The target is a heme NO-binding domain-containing protein.

Target sequence: MKGVIFVELIKMAEGAFGEDTVDMVIEKADLDNDGAFTAVGNYPCSELVKIVMAFSDHSGLSPEVLQRKFGHWMLGFFVDNYPEFFADKDSAFALLESVDQEIHVEVKKLYPDADLPRFDTNRPGPGRLEMVYSSANRLDAFCHGLIEACMERFEEEGDVVRAPHPTEQNAIAFDITLKK

Starting minibinder: GDDEGKISPSALAFFFFLHLFQDGPPPKITPEAAKFISKDALEAFVEPLPDEALLAFIDEETVRVLRSALEERRQ

Here is the predicted structure of the unmutated complex.
Amino acid sequence: MKGVIFVELIKMAEGAFGEDTVDMVIEKADLDNDGAFTAVGNYPCSELVKIVMAFSDHSGLSPEVLQRKFGHWMLGFFVDNYPEFFADKDSAFALLESVDQEIHVEVKKLYPDADLPRFDTNRPGPGRLEMVYSSANRLDAFCHGLIEACMERFEEEGDVVRAPHPTEQNAIAFDITLKK
Amino acid sequence: GDDEGKISPSALAFFFFLHLFQDGPPPKITPEAAKFISKDALEAFVEPLPDEALLAFIDEETVRVLRSALEERRQ
Repeated sequence: MKGVIFVELIKMAEGAFGEDTVDMVIEKADLDNDGAFTAVGNYPCSELVKIVMAFSDHSGLSPEVLQRKFGHWMLGFFVDNYPEFFADKDSAFALLESVDQEIHVEVKKLYPDADLPRFDTNRPGPGRLEMVYSSANRLDAFCHGLIEACMERFEEEGDVVRAPHPTEQNAIAFDITLKK
Repeated sequence: GDDEGKISPSALAFFFFLHLFQDGPPPKITPEAAKFISKDALEAFVEPLPDEALLAFIDEETVRVLRSALEERRQ
């Protein structure tokens, strides 16, 4: 996992809890590097889980709630730093469908042997999107937060519901409905 | 056109995001694969970023490959 994810998580936590509290919580997280992340580094996803669990223990917020909040934070980071990814997209559904298309067609041209996460979409109707996401790292609540923040960016109100995929291990099925 | 079938700005951005949340080494782009990257994609996501910002997503070898591809497009 790229270090920018850890740097942003710590930055979010400092804004929410203050630097002194974050320093104390990070010391308790039993991290391999004592919290010395750099944006360019590579670190195990298990180290992210340790940080989330440590802040969950400190705050009383569940790991799920914290991951969803971080999903909202990270979408803001992507919009601010990579606005071209969001250019020429008219809705959250169009953006999510473009990610599906990019995974299946374009990214495989650059990286044909990549172990890509499963990311599939289906539009049963104009106000409903079905999405399947899989990754070994179990970031389903974080993905949920990213989807919610994407809809908010496009000023779209709706519901995001997720459940384990009925047949695939490590796959999450999202059902996304627009209210209007 | 010359960019027909080439990798778009959106596809290159997704390639940068691909490994943010995955275990293992950052993805690599070969010099041969870089020939399929559109000029617009290189100008949107490589030219404006310093090497440190690119290293947040990809490795040093891939940064060098993308910089070389950008320079070739300018000549």

Every structure and binding verdict here comes from computation, not measurement.

The first candidate applies G24→K and A44→E to the starting binder, the initial incumbent. G24 grazes target N42, and A44 grazes target E84. The variant is predicted to perform about on par with the incumbent, which stays. K24 forms a salt bridge with target D115, while E44 approaches the like-charged target D88, so attraction and repulsion may cancel.

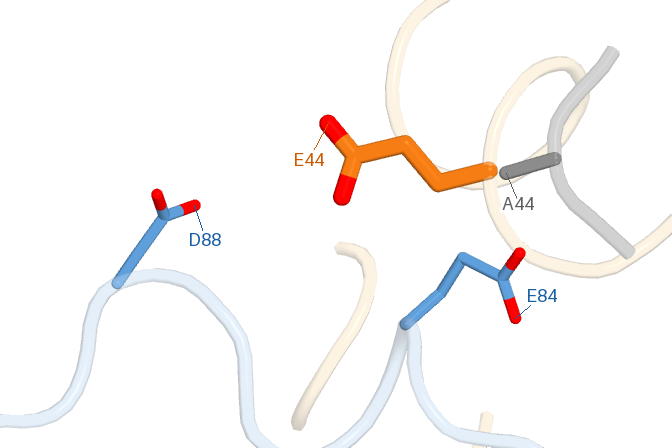
A44→E, with the old side chain gray, the new one orange, and target E84 and D88 blue. In every panel, a dashed line is a polar contact in that particular model; a bond that most other predictions lack is treated as absent in the text.

Next come P27→R and E52→D. P27 rests on target Y111, and E52 brushes target V40. The predicted effect on binding is roughly neutral, and neither edit is kept. Both new residues retain those partners, suggesting that the Y111 contact does not require proline.

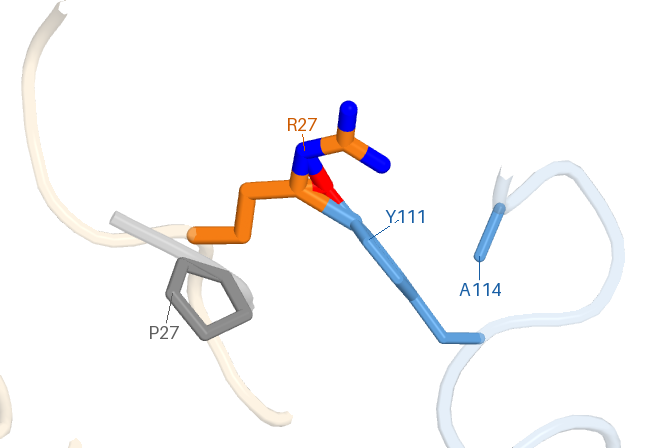
P27→R beside target Y111 and A114.

L20→R is paired with L49→V. L20 lies against target K2, I5 and F78 and shares a backbone hydrogen bond with K2; L49 skims target Y82. The computed verdict is a severely impaired binder, which is discarded. No reliable pose emerges, but burying arginine's charge among nonpolar side chains is plausibly costly.

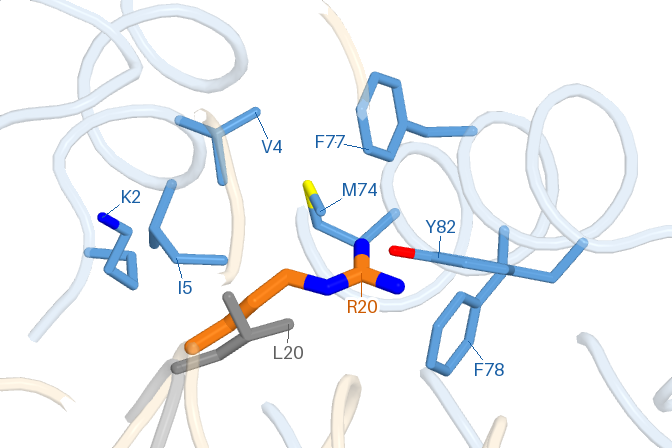
L20→R among target K2, I5 and F78.

Another candidate carries F21→D and I29→K. F21 nestles among target M1, I5, F78, L139 and F142, while I29 meets target L110. Grafting these edits onto the incumbent is predicted to loosen its grip greatly, so both are dropped. The complex cannot be modelled confidently, though each edit puts a charge where a hydrophobic contact was, a likely penalty.

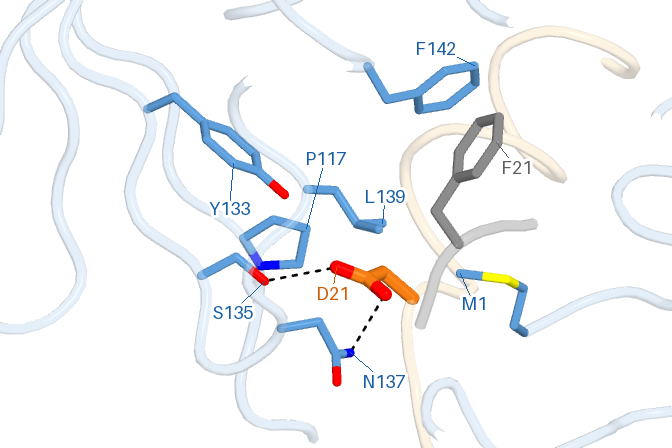
F21→D near target M1, L139 and F142.

F14→L comes with D23→L. F14 contacts target F85, V99, E102 and I103, and D23 hydrogen-bonds to the backbone of target C45. The modelled complex seems more loosely bound, and the incumbent stands. The pose is uncertain; losing either the aromatic ring or the hydrogen bond could be responsible.

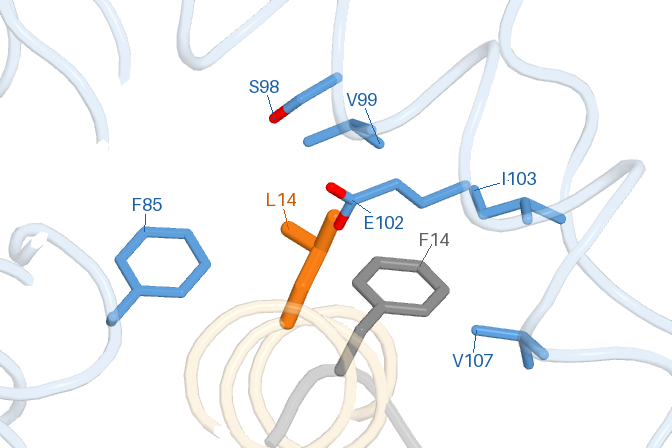
F14→L facing target F85, V99, E102 and I103.

A11→K and L18→I alter the binder's first helix, where A11 touches target E106 and L18 touches target P117. The computed call is about neutral, and neither is adopted. Both contacts persist, and I18 also reaches target F119. Isoleucine probably supplies much the same hydrophobic bulk as leucine.

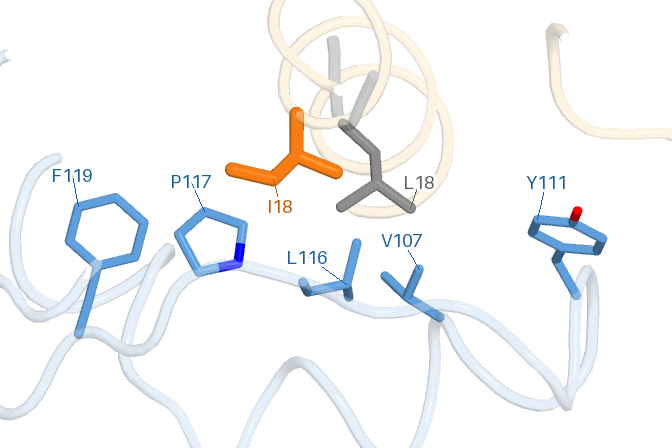
L18→I beside target P117 and F119.

The next edits are F15→L and D23→W. F15 lies against target V107, L110 and Y111, and D23 bonds to target C45. This variant is predicted to perform worse than the incumbent and is set aside. L15 keeps only Y111. W23 reaches target M1, C45, L48 and L139, but binder L20 and F21 lose their backbone hydrogen bonds, suggesting that tryptophan displaces its neighbors.

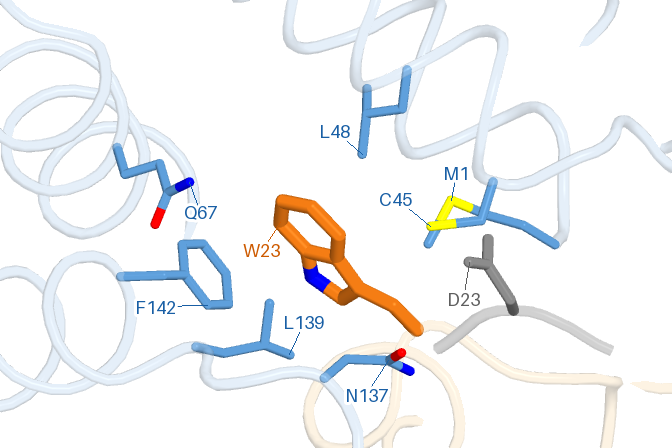
D23→W near target M1, C45 and L139, with the old binder overlaid on the new pose.

F21→M and A56→D replace the ring in the target's hydrophobic pocket and an alanine touching target V4. The predicted effect is unfavorable for binding, so neither is retained. D56 gains a salt bridge with target K2, but M21 contacts only target I5 and F142. Flexible methionine probably fills the pocket less completely.

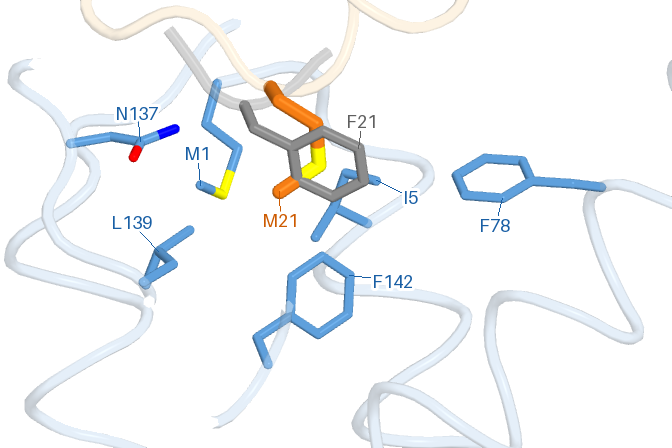
F21→M among target I5, F78, L139 and F142.

A11→K returns, now with Q22→I. A11 touches target E106, while the backbone of Q22 pairs with that of target M1. The predicted verdict is an impaired binder, and the incumbent remains. There is no dependable pose. Since K11 is tolerated alongside I18, suspicion falls on I22, whose branched side chain may strain the loop.

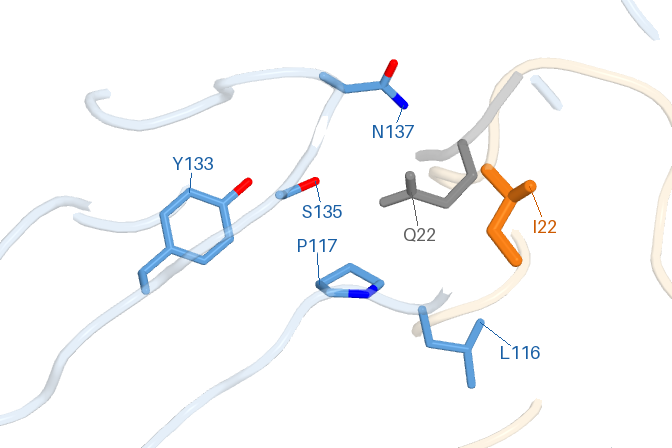
Q22→I near target P117 and N137.

A13→Y is combined with F36→Y. A13 touches target F85, and F36 has no consistent target partner. Adding these edits improves the predicted grip, and this candidate becomes the incumbent. Y13 spreads across target Y82, E84 and F85, while Y36 meets target K109. A ring plausibly covers the aromatic patch better than alanine's methyl group, though either edit may contribute.

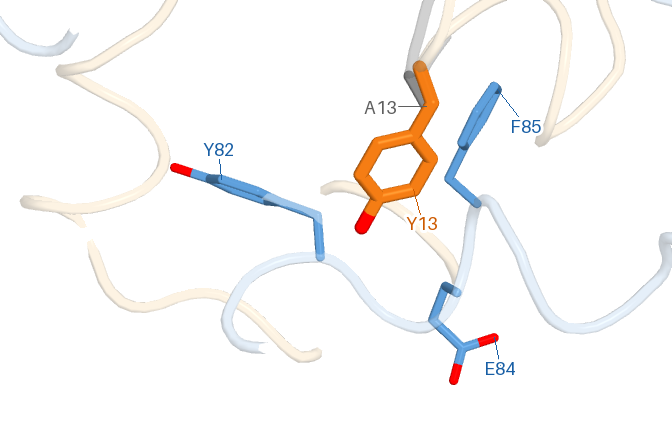
A13→Y against target Y82, E84 and F85.

H19→F and P48→N follow. H19 lightly touches target K2 and L116, and P48 grazes target E84. The modelled complex seems less tightly bound, so both edits are rejected. The new side chains remain marginal to the interface, and binder L20 loses target I5. These small shifts do not clearly explain the result.

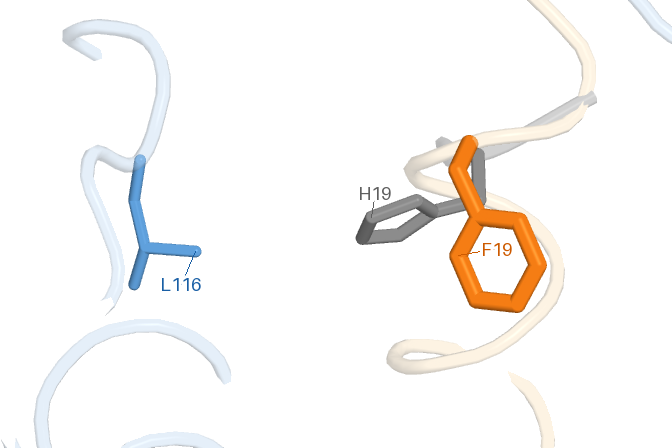
H19→F beside target L116.

D23→L now accompanies L49→F. D23 bonds to target C45, and L49 rests on target Y82. The computed call is strongly unfavorable, and the incumbent holds. F49 makes no lasting target contact. L23 reaches target M1, I5, L139 and F142, while binder F21 loses M1 and binder S10 and L20 lose hydrogen bonds. Leucine may be competing for the pocket that F21 occupies.

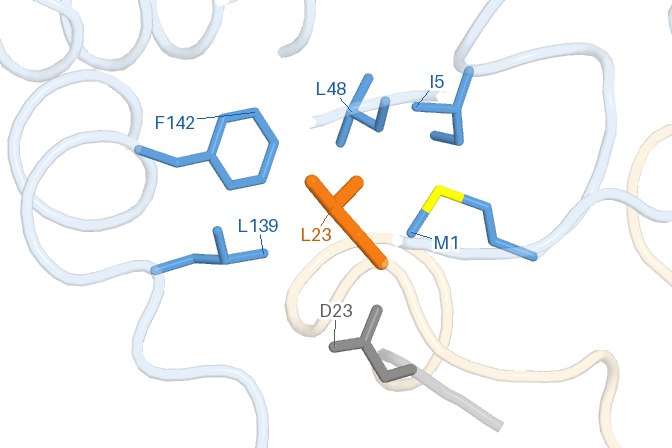
D23→L among target M1, I5, L139 and F142, with the old binder overlaid on the new pose.

Y13→S and Q22→S shorten the residue covering target Y82, E84 and F85 and the one bonded to target M1. The variant is expected to bind less well than the incumbent and is dropped. S22 preserves the backbone bond, but S13 retains only F85, so reduced coverage of the aromatic patch is a likely cause.

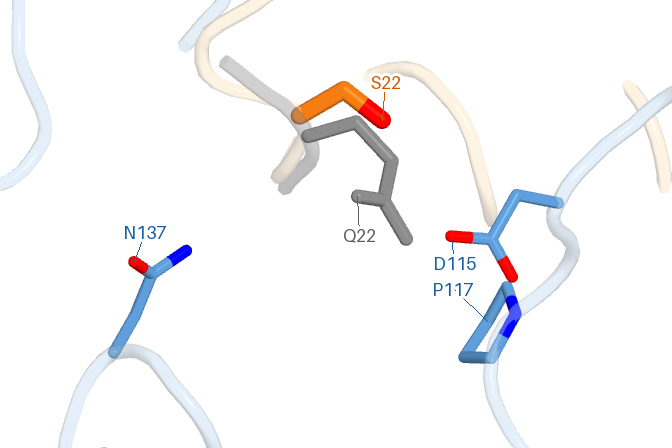
Q22→S near target D115, P117 and N137.

L20→G is tried with L55→M. L20 contacts target K2, I5 and F78, L55 contacts target V40, and both form backbone hydrogen bonds with K2. The predicted effect on binding is unfavorable, and neither edit stays. M55 reproduces the old contacts, whereas G20 keeps only its hydrogen bond. The leucine side chain at position 20 therefore appears to matter.

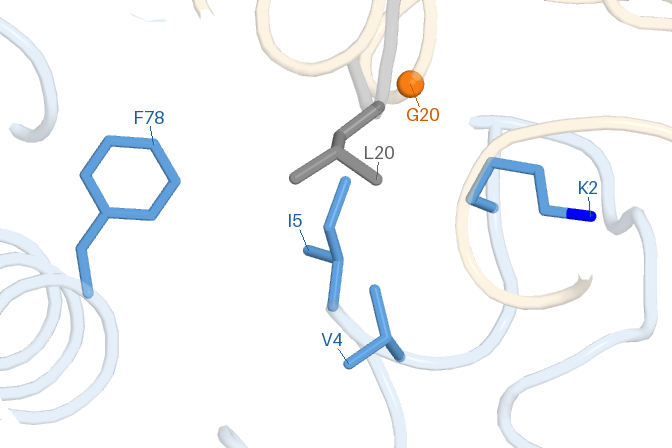
L20→G beside target K2, I5 and F78.

Another candidate combines Q22→M and F57→Y. Q22 pairs with the backbone of target M1, and F57 leans on target Y82. The computed verdict is a weaker binder, which is not kept. Both contacts survive, but binder F17 loses target Y82 and F85 as nearby packing shifts. The contacts do not single out either edit.

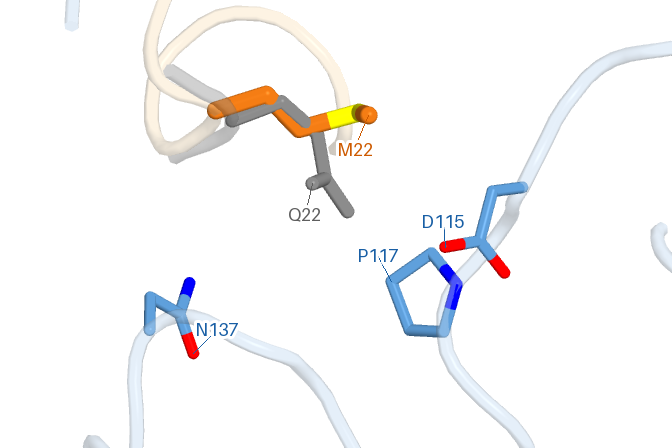
Q22→M near target D115, P117 and N137.

Y13→S reappears with P48→K. Y13 covers target Y82, E84 and F85, while P48 only brushes E84. Together the edits loosen the predicted grip, and both are discarded. K48 forms a salt bridge with E84, yet S13 again keeps only F85. An exposed charge pair probably cannot replace the lost aromatic packing.

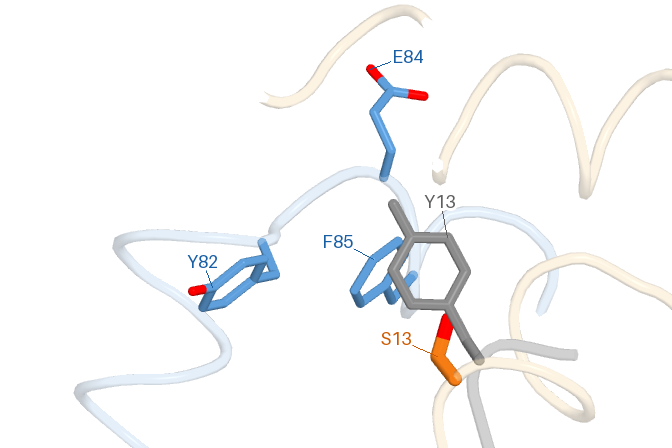
Y13→S against target Y82, E84 and F85.

E4→D and P9→F change residues near the binder's N-terminus, neither in regular contact with the target. The modelled complex seems far more tightly bound, making this candidate the incumbent. D4 remains unengaged, but F9 settles against target Y82 and F85. Binder S8 gains a hydrogen bond to target E106, and binder F14 reaches target L95 and S98. The new ring is the likelier cause, although it is not tested alone.

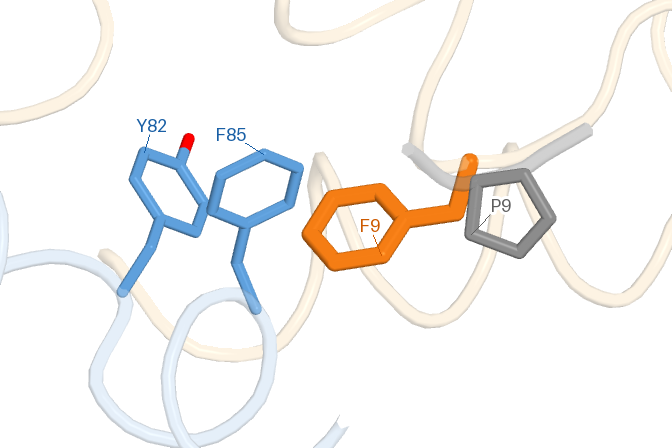
P9→F against target Y82 and F85.

A44→L is joined by I58→Q. A44 skims target Y82, and I58 skims target K2. The computed call is strongly unfavorable, so the incumbent stays. L44 grazes target E84 and Q58 still grazes K2, while binder F14 loses target L95 and S98 and binder L49 loses target N81. The edited residues' own contacts do not explain so large a decline.

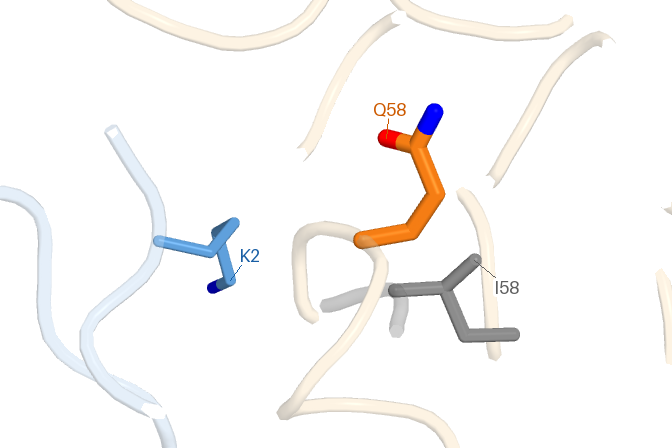
I58→Q beside target K2.

The best design carries E4→D, P9→F, A13→Y and F36→Y, and is predicted to bind far better than the starting minibinder.

Final sequence: GDDDGKISFSALYFFFFLHLFQDGPPPKITPEAAKYISKDALEAFVEPLPDEALLAFIDEETVRVLRSALEERRQ

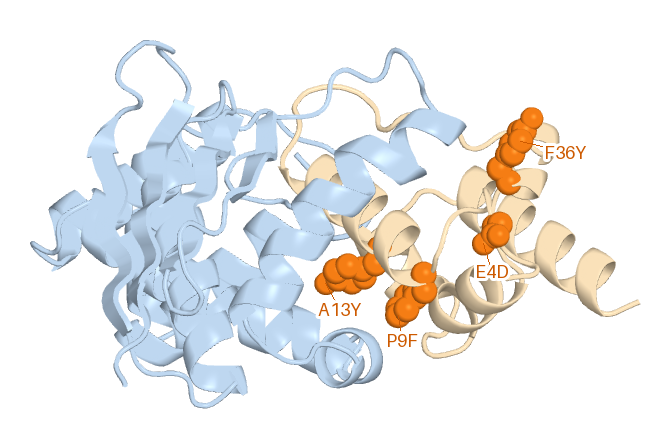
The final complex, with the target pale blue, the binder pale orange, and side chains that differ from the start as orange spheres.

The predictions favor a binder whose first helix presents a broad aromatic and hydrophobic face. Rings at binder positions 9 and 13 cover target Y82 and F85, supported at Y82 by binder F45, L49 and F57. Binder F14 lies against target L95, S98 and V99, and binder F15 against target V107 and Y111. At the helix's end, leucine at 20 and phenylalanine at 21 suit the nonpolar surface around target F78. Hydrogen bonds from binder residues 20 to 23 secure this region, with glutamine at 22 and aspartate at 23 apparently preferred.

Because the edits come in pairs, individual preferences remain inferences. The predictions argue against charged or smaller residues at 20 and 21, shrinking the rings at 13 to 15, and bulky hydrophobic residues at 23. New salt bridges bring no net predicted gain in these candidates, and lightly contacting positions such as 49 and 58 cannot be assumed free to change.